Designing a nanobody against L-2,4-diaminobutyric acid acetyltransferase

A histidine stands out in this site on L-2,4-diaminobutyric acid acetyltransferase from Bacillaceae, offering both a ring to lean against and atoms for hydrogen bonding. Around it lie lysines, leucines and a glutamine on helices, bordered by loops. The binder is a 113-residue nanobody (VHH).

Target sequence: MTLTSIKTRTFRHPNINDGKKVWELVREIDVLDLNSSYYYLILCEYFSNTCMVAENEGEIVGFVSGFRHPEHHDILFVWQVAVAKSERGEGLATTLIQKLLKSDECSDIKAIQTTISPSNKASLALFRKLSEHLGANMVKTLRFSSDAFPGNEHEAEQTYEISPILGNGKEED

Starting nanobody: QVQLVESGGGLVQPGRSLRLSCAASGYDVEFGLSAWYRQAPGKQRELVASIATLGKTKYADSVKGRFTISRDNGKNTVYLQMNSLKPEDTAVYYCNVDAGDYWGQGTQVTVSS

Predicted structure:
Amino acid sequence: MTLTSIKTRTFRHPNINDGKKVWELVREIDVLDLNSSYYYLILCEYFSNTCMVAENEGEIVGFVSGFRHPEHHDILFVWQVAVAKSERGEGLATTLIQKLLKSDECSDIKAIQTTISPSNKASLALFRKLSEHLGANMVKTLRFSSDAFPGNEHEAEQTYEISPILGNGKEED
Amino acid sequence: QVQLVESGGGLVQPGRSLRLSCAASGYDVEFGLSAWYRQAPGKQRELVASIATLGKTKYADSVKGRFTISRDNGKNTVYLQMNSLKPEDTAVYYCNVDAGDYWGQGTQVTVSS
């Protein structure tokens, strides 16, 4: 194993064959809700155009999932972002989301929405940094109170919107 | 380790042009906000121009229309084209990448007759 090997990650939309490995990646990350393995198969097959995986030497080391807002199709809702511990400290989470935004399939996205539990300071920092990289504003909108969830097992969720997002990766000279 | 190597500064007459370069290693400029700041003696450091990862640019009012920020992802380099230079543009210019996390050591630009 080479910890200093060339940082040459590949980024691509997932396919159904990635579902198992994505599930295994998410399982190893304590702070993420682990969904059924079938959920990840559905994501990788039917929502592939709004998801992205990062590979390093054949291993999936990063995953972002999302979907287009059903009423505002130019808004990308970002659901889960998972990064292997071996890739920590290299900005892979923000890179994953930016690779997704730069893909042809997301070229018309004008805003990102996501939900963040108030105690999840790492996700808050991630999306604030992302908004800075995009030159966009990050604002709170809708809140799902803890009472909206069954039992007492879920913290409230704050919806954040990052907008405006300028173009599909075209750069001004 | 992130390293930024700035170049292109110097002494020029008013009305002339300079092109500053900031070559990065250990960091991929494609995926972070890049910026040029400047600091004149006795003044606070101020933003001159920035370029977001999807290409959105911002400029200080004092340089709009004269300066252009750009990025070459293949060379991992950020540029500042400075046209129609004025004596008030005299400052140390600093490259900044990753939305504030990394700074170059600065390059002097002096505009004087």

All the structures here are computer models, and every effect on binding is predicted from them rather than measured. Residues are numbered sequentially along each chain, without an antibody numbering scheme.

At the start, the nanobody's CDR1 meets the target's T95, Q98, K99, K102 and H133. CDR2 shares part of that surface and extends to L134, G135 and L166, while CDR3 reaches K129 and H133. Each variant makes its changes to the reference, the best nanobody so far, and is compared with it.

1. Problem: If T57→L is made in CDR2, would you expect a stronger or weaker binder? Solution: Stronger, by prediction. The threonine has no consistent partner, whereas leucine grazes the target's loop at K170, E171 and E172. Elsewhere, the nanobody's L33 settles against the target's H133, its L54 reaches L101, and its T53 backbone gains a hydrogen bond to K102. Since leucine's own contact is so light, the benefit may come from better seating of these other residues. This variant becomes the reference.

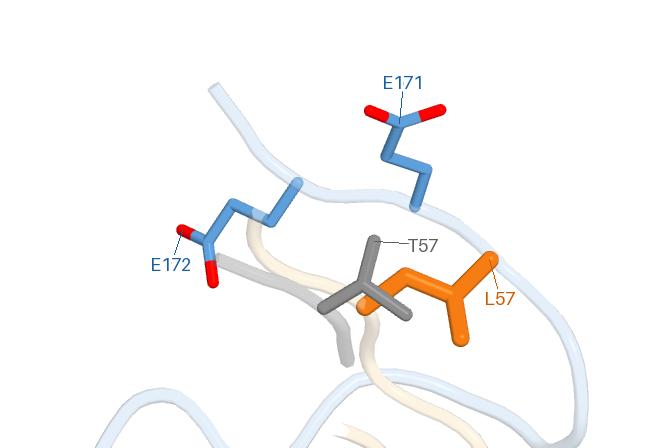
T57→L near the target's E171 and E172, with the old side chain in gray, the new one in orange and target residues in blue. The close-ups each come from a single predicted structure, whose polar contacts are dashed; a bond that most other predictions lack is treated as absent in the text.

2. Problem: Does F31→I, in CDR1, affect how the nanobody binds? Solution: It seems to: predicted binding improves. Isoleucine covers the same target residues as phenylalanine, namely T95, Q98, K99 and K102. The backbone hydrogen bond to Q98 passes to the nanobody's G32, and its E30 and T53 now lie against K102, although T53 eases away from H133. A compact, branched hydrocarbon may fit this helix face better than a broad ring. The change is carried forward.

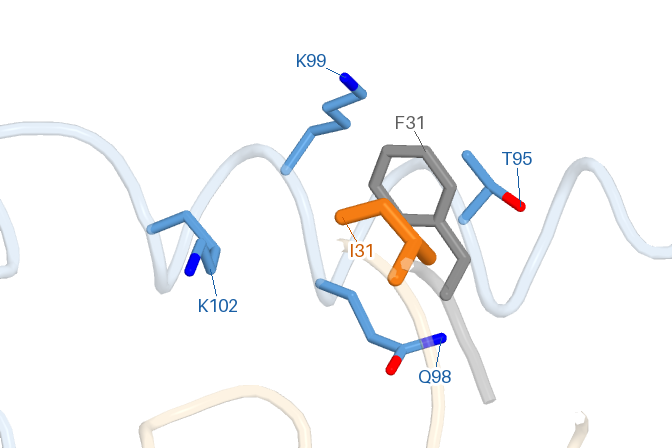
F31→I beside the target's T95, Q98, K99 and K102.

3. Problem: Is A52→L, in CDR2, harmful or helpful? Solution: Very harmful, the prediction suggests. Alanine rests its methyl group against the target's L134, but with leucine the model finds no reliable way to place the nanobody. A hydrophobic partner does not guarantee room for a bigger side chain, and this spot is probably tight. Alanine stays.

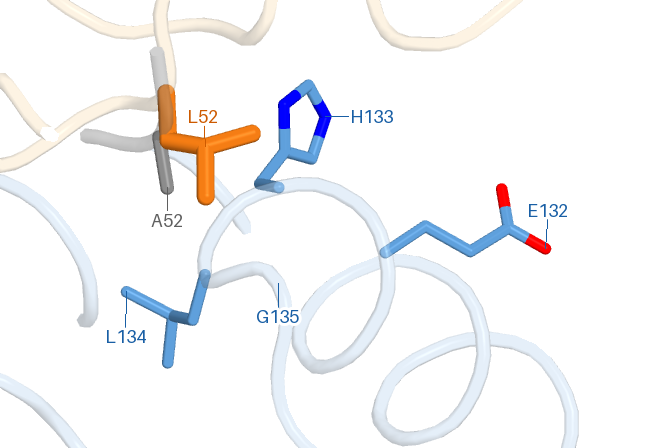
A52→L with the target's E132, H133, L134 and G135.

4. Problem: With A99→V in CDR3, would you call the result a stronger or weaker binder? Solution: Much weaker, as modelled. Alanine touches the target's E132 and makes a backbone hydrogen bond to K129. Valine keeps E132 and adds H133, but the K129 bond disappears, as does the bond from the nanobody's G32 to the target's Q98. Branching so near the backbone may push the loop out of position. The change is dropped.

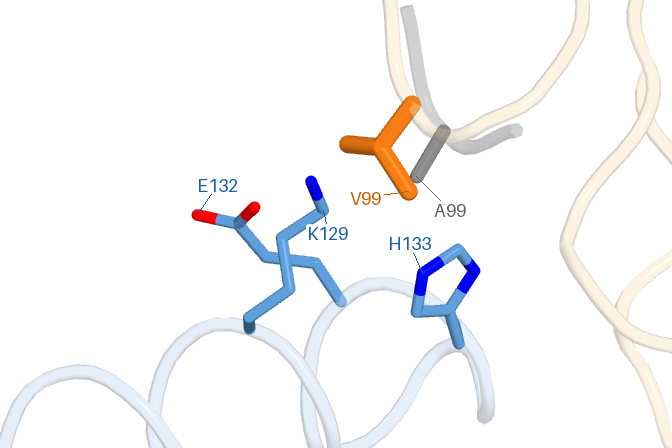
A99→V near the target's K129, E132 and H133.

5. Problem: Can you tell whether L57→Q affects binding? Solution: It seems to: computed binding weakens. In the current reference, this CDR2 leucine leans on the target's G169, while glutamine finds no lasting contact. Threonine, also polar, had none either, which suggests that a nonpolar side chain sits more readily against this target loop. Leucine remains.

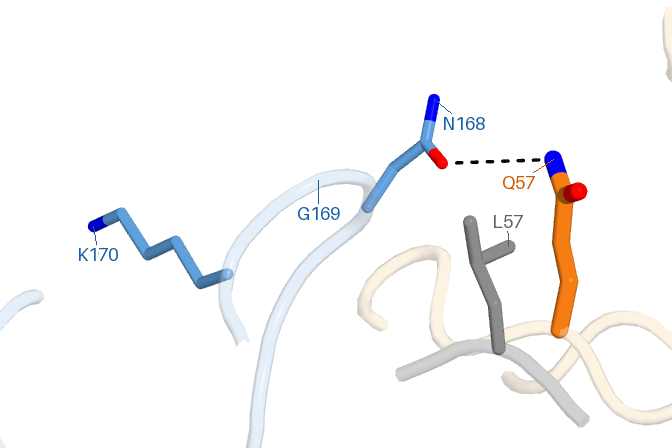
L57→Q beside the target's N168, G169 and K170.

6. Problem: Are I31→V in CDR1 and T53→S in CDR2, made together, harmful or helpful? Solution: Very harmful, according to the model. Each change removes one carbon. Valine still lies against the target's T95 and makes a backbone bond to Q98, but no longer covers Q98, K99 and K102. Serine preserves threonine's hydrogen bonds yet loses its snug contact with Q98 and K102.
The nanobody's G32 and L33 also lose backbone bonds, and new polar links, including a salt bridge from its E30 to the target's K99, do not compensate. Lost nonpolar contact is a plausible cause, though the two changes cannot be judged separately. Neither is kept.

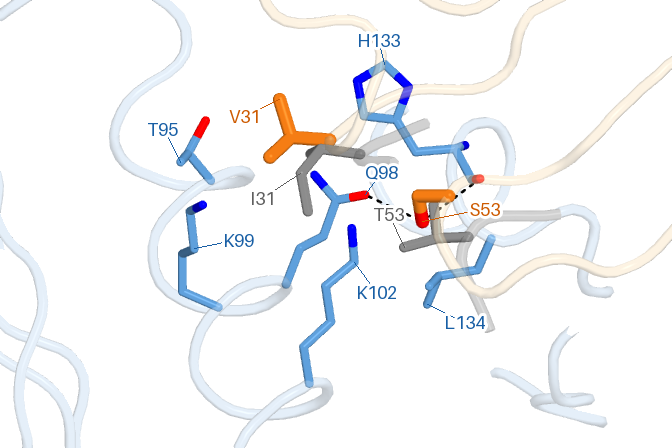
I31→V and T53→S with the target's T95, Q98, K99, K102, H133 and L134.

7. Problem: If L54→E is made in CDR2, is the binder likely to be stronger or weaker? Solution: Far weaker, by prediction. Leucine nestles among the target's L101, K102, L134, I165 and L166; with glutamate, no dependable arrangement of the complex emerges. Despite the lysine, these surroundings are mostly hydrophobic, and burying a charge there is probably costly. The reference stands.

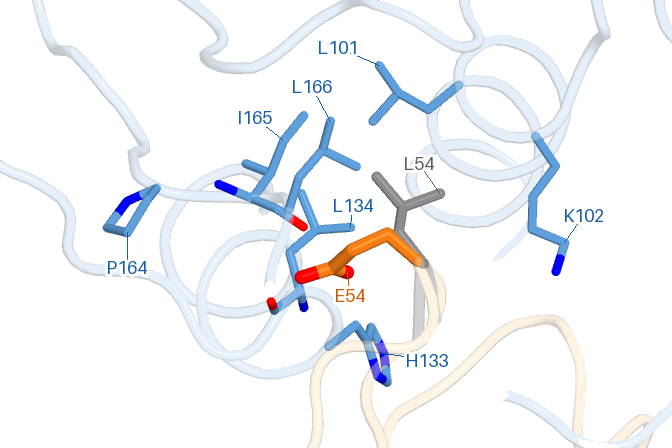
L54→E, laid onto the reference's pose, among the target's L101, K102, L134, I165 and L166.

8. Problem: Do I31→Y in CDR1 and A52→Q in CDR2 together affect binding? Solution: They seem to: predicted binding falls sharply. The old side chains meet the target's T95, Q98, K99, K102 and L134, but the variant cannot be placed with any certainty. Both replacements are larger and more polar. Crowding at the nanobody's position 52 would agree with A52→L, though tyrosine may contribute too. Both changes are discarded.

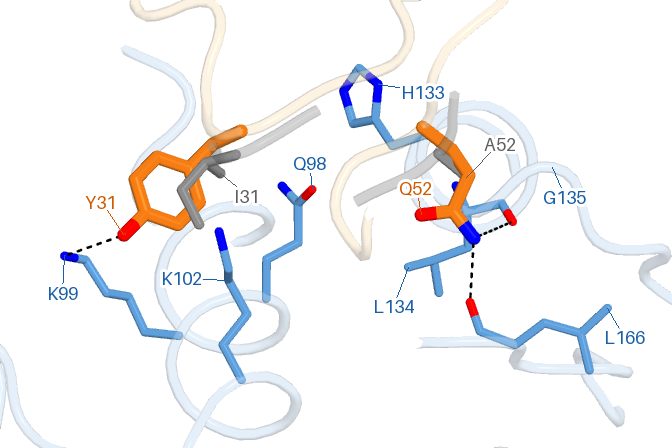
I31→Y and A52→Q near the target's Q98, K99, K102, H133 and L134.

9. Problem: Is L54→I harmful or helpful? Solution: Apparently very harmful to modelled binding. Isoleucine retains leucine's contacts with the target's L101, K102 and L134 but misses I165 and L166. The two side chains have the same atoms, with isoleucine branching closer to the backbone. This pocket therefore seems to care about shape as well as hydrophobicity. Leucine stays.

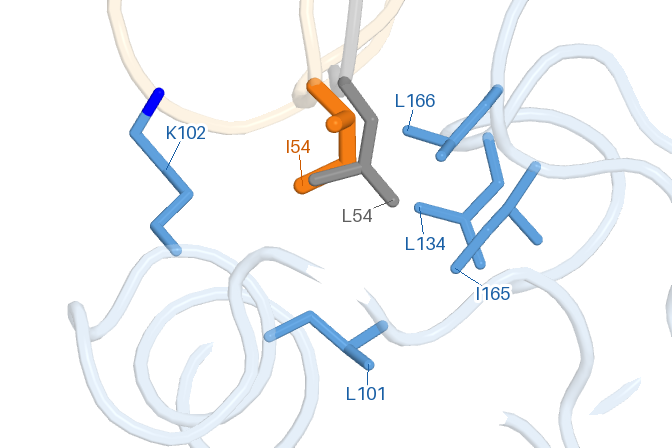
L54→I among the target's L101, K102, L134, I165 and L166.

10. Problem: Would A52→I with L54→G, both in CDR2, give a stronger or weaker binder? Solution: A much weaker one is predicted. Both original residues touch the target's L134, and the variant has no trustworthy binding position. Glycine would empty the pocket that leucine fills, while isoleucine adds bulk where space seems short. Either could be responsible, and neither is carried forward.

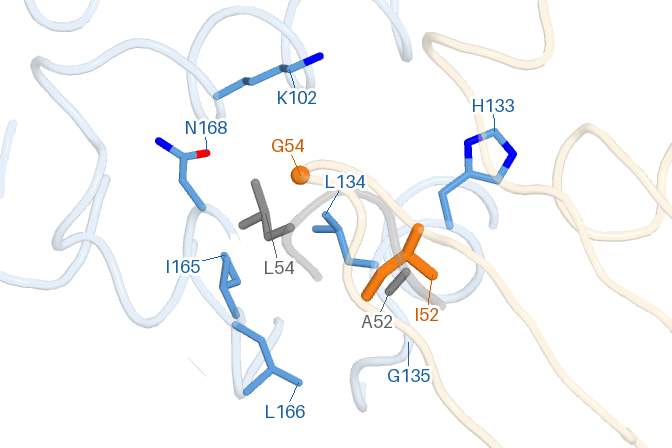
A52→I and L54→G near the target's K102, H133, L134, I165 and L166.

11. Problem: Do V29→I in CDR1 and D98→G in CDR3 together affect binding? Solution: They seem to: computed binding improves. Neither valine nor isoleucine holds a contact with the target, and glycine makes the same backbone hydrogen bond to the target's K129 as aspartate does. The contacts do not explain the gain. Removing a charge or adjusting loop shape might matter, but neither change can take the credit alone. Both enter the new reference.

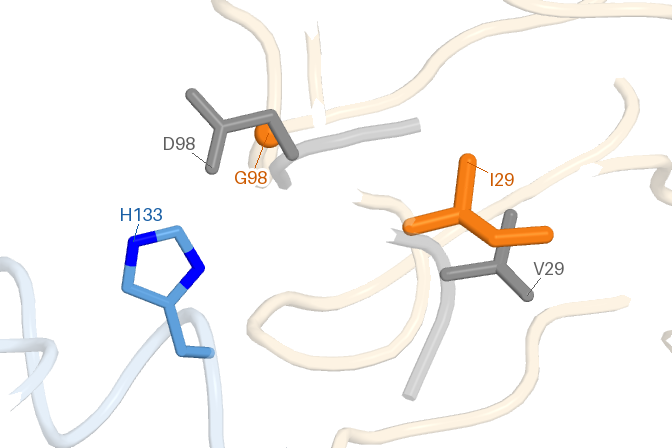
V29→I and D98→G, with the target's H133.

12. Problem: Is the pairing of Y27→D in CDR1 and A52→V in CDR2 harmful or helpful? Solution: Very harmful, judging by the prediction. Tyrosine only brushes the target's H133 and alanine meets L134; after the changes, the model cannot settle on a complex. The result again fits a lack of room at the nanobody's position 52, although trading an aromatic ring for a charge could also disturb CDR1. The reference is unchanged.

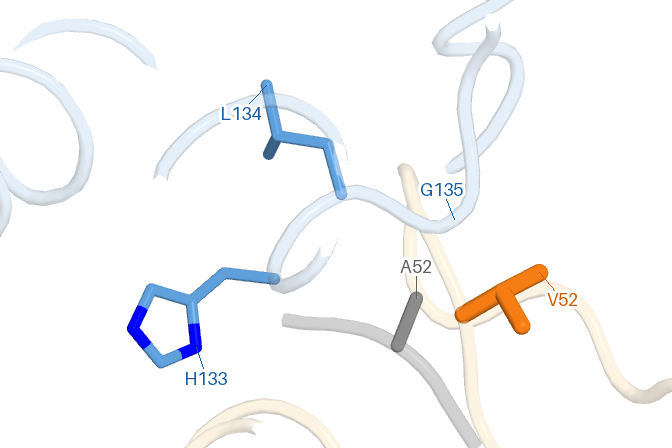
A52→V, laid onto the reference's pose, beside the target's H133, L134 and G135.

13. Problem: If L57→P is made, would you expect a stronger or weaker binder? Solution: Much weaker, as computed. Leucine now rests on the target's E171, which proline hardly reaches. The nanobody's K58 gains a hydrogen bond to the backbone of the target's G135, but its L54 loses touch with L101. Proline is nonpolar, yet its short, rigid ring may both lack reach and distort CDR2. Leucine is retained.

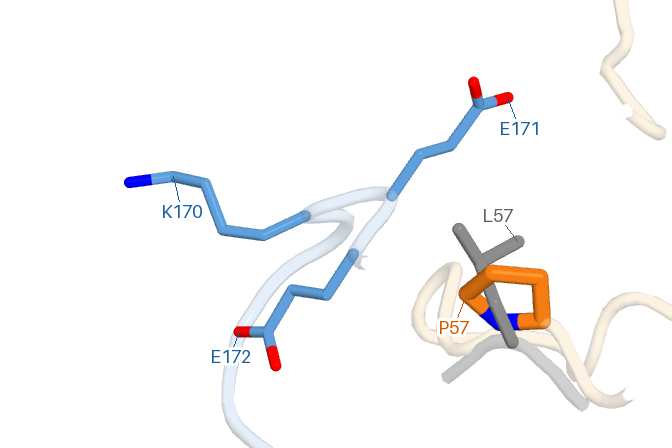
L57→P near the target's K170, E171 and E172.

14. Problem: Does A99→P, in CDR3, affect binding? Solution: It seems to: predicted binding weakens greatly. In this reference, alanine touches the target's E132 and H133 and bonds through its backbone to K129. Proline leaves the nanobody's placement uncertain. It restricts the backbone and removes its NH, so, like valine, it may spoil the loop geometry needed here. Alanine stays.

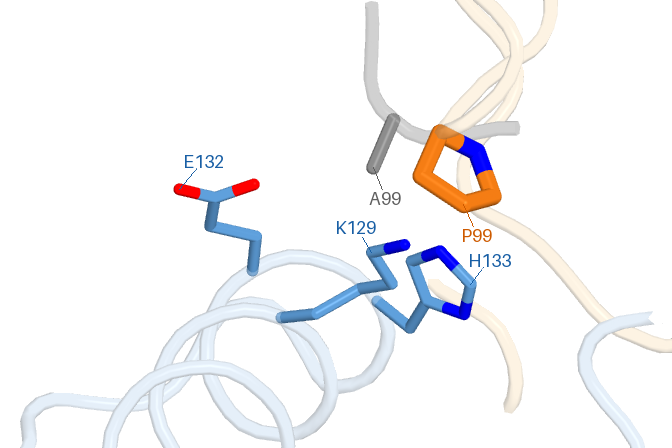
A99→P beside the target's K129, E132 and H133.

15. Problem: Are I31→H in CDR1 and K58→Y in CDR2 harmful or helpful together? Solution: Very harmful, the model suggests. Isoleucine spans the target's T95, Q98, K99 and K102, while the nanobody's lysine has no regular partner. The variant yields no convincing complex. A polar ring replacing a well-seated hydrocarbon is the more obvious suspect, but tyrosine's effect is not isolated. Neither change is kept.

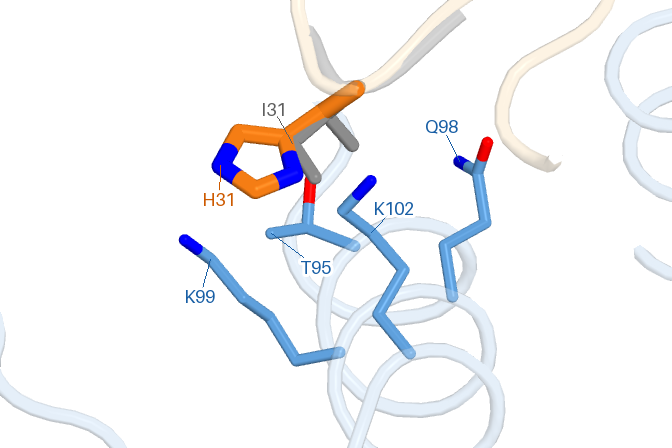
I31→H, laid onto the reference's pose, with the target's T95, Q98, K99 and K102.

16. Problem: With L33→I in CDR1, would you call the binder stronger or weaker? Solution: Neither; predicted binding is comparable to before. Both side chains lie against the target's H133. The variant adds a backbone hydrogen bond to that histidine, while the nanobody's A99 loses contact with the target's E132. These differences may roughly cancel, and the reference keeps leucine.

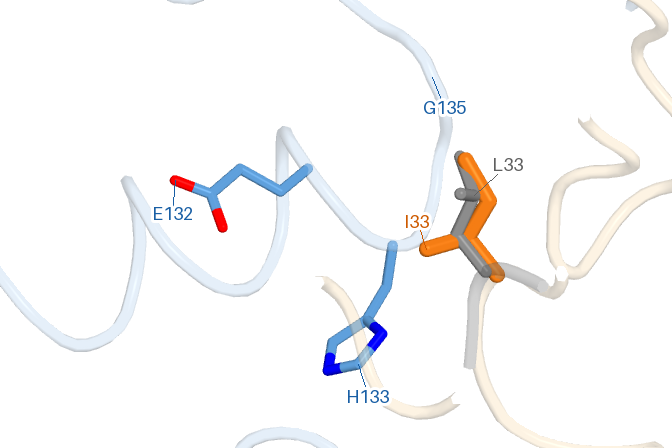
L33→I near the target's E132, H133 and G135.

The best design overall is variant 11, which carries V29→I, F31→I, T57→L and D98→G. Its interface is modelled with confidence, and it is predicted to bind far better than the starting nanobody.

Final nanobody: QVQLVESGGGLVQPGRSLRLSCAASGYDIEIGLSAWYRQAPGKQRELVASIATLGKLKYADSVKGRFTISRDNGKNTVYLQMNSLKPEDTAVYYCNVGAGDYWGQGTQVTVSS

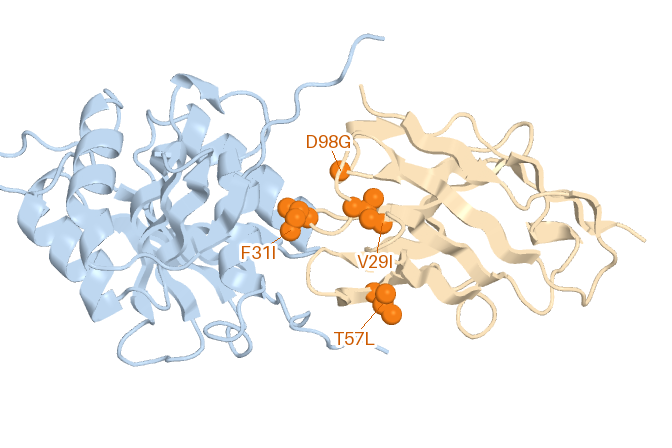
The whole final complex, with the target in pale blue, the nanobody in pale orange and side chains that differ from the start as orange spheres.

So what does this target want from a binder? The predictions favor closely fitted hydrocarbon side chains. On the nanobody, that means isoleucine at 31 across the target's T95, Q98, K99 and K102, and leucine at 54 among L101, K102, L134 and I165. Leucine is also preferred at 57, against the target loop around E171, while either leucine or isoleucine serves at 33, against H133. Positions 52 and 99 do best with alanine, facing the target's L134 and its E132 and H133, respectively. I29 and G98 are supported only as a pair.

Polar contacts complete the modelled interface. The nanobody's T53 hydrogen-bonds to the target's Q98 and the backbone of H133, and its K56 to the backbones of G135 and P164. Its E30 and D101 form salt bridges with the target's K102 and K129, and the backbone at nanobody positions 98 and 99 also holds K129.

The predictions argue against extra bulk at nanobody positions 52 and 99, a charge or different branching at 54, and a polar residue or proline at 57. Shrinking 31 and 53 together also fares poorly, even with added polar links, so the favored binder keeps its close nonpolar fit.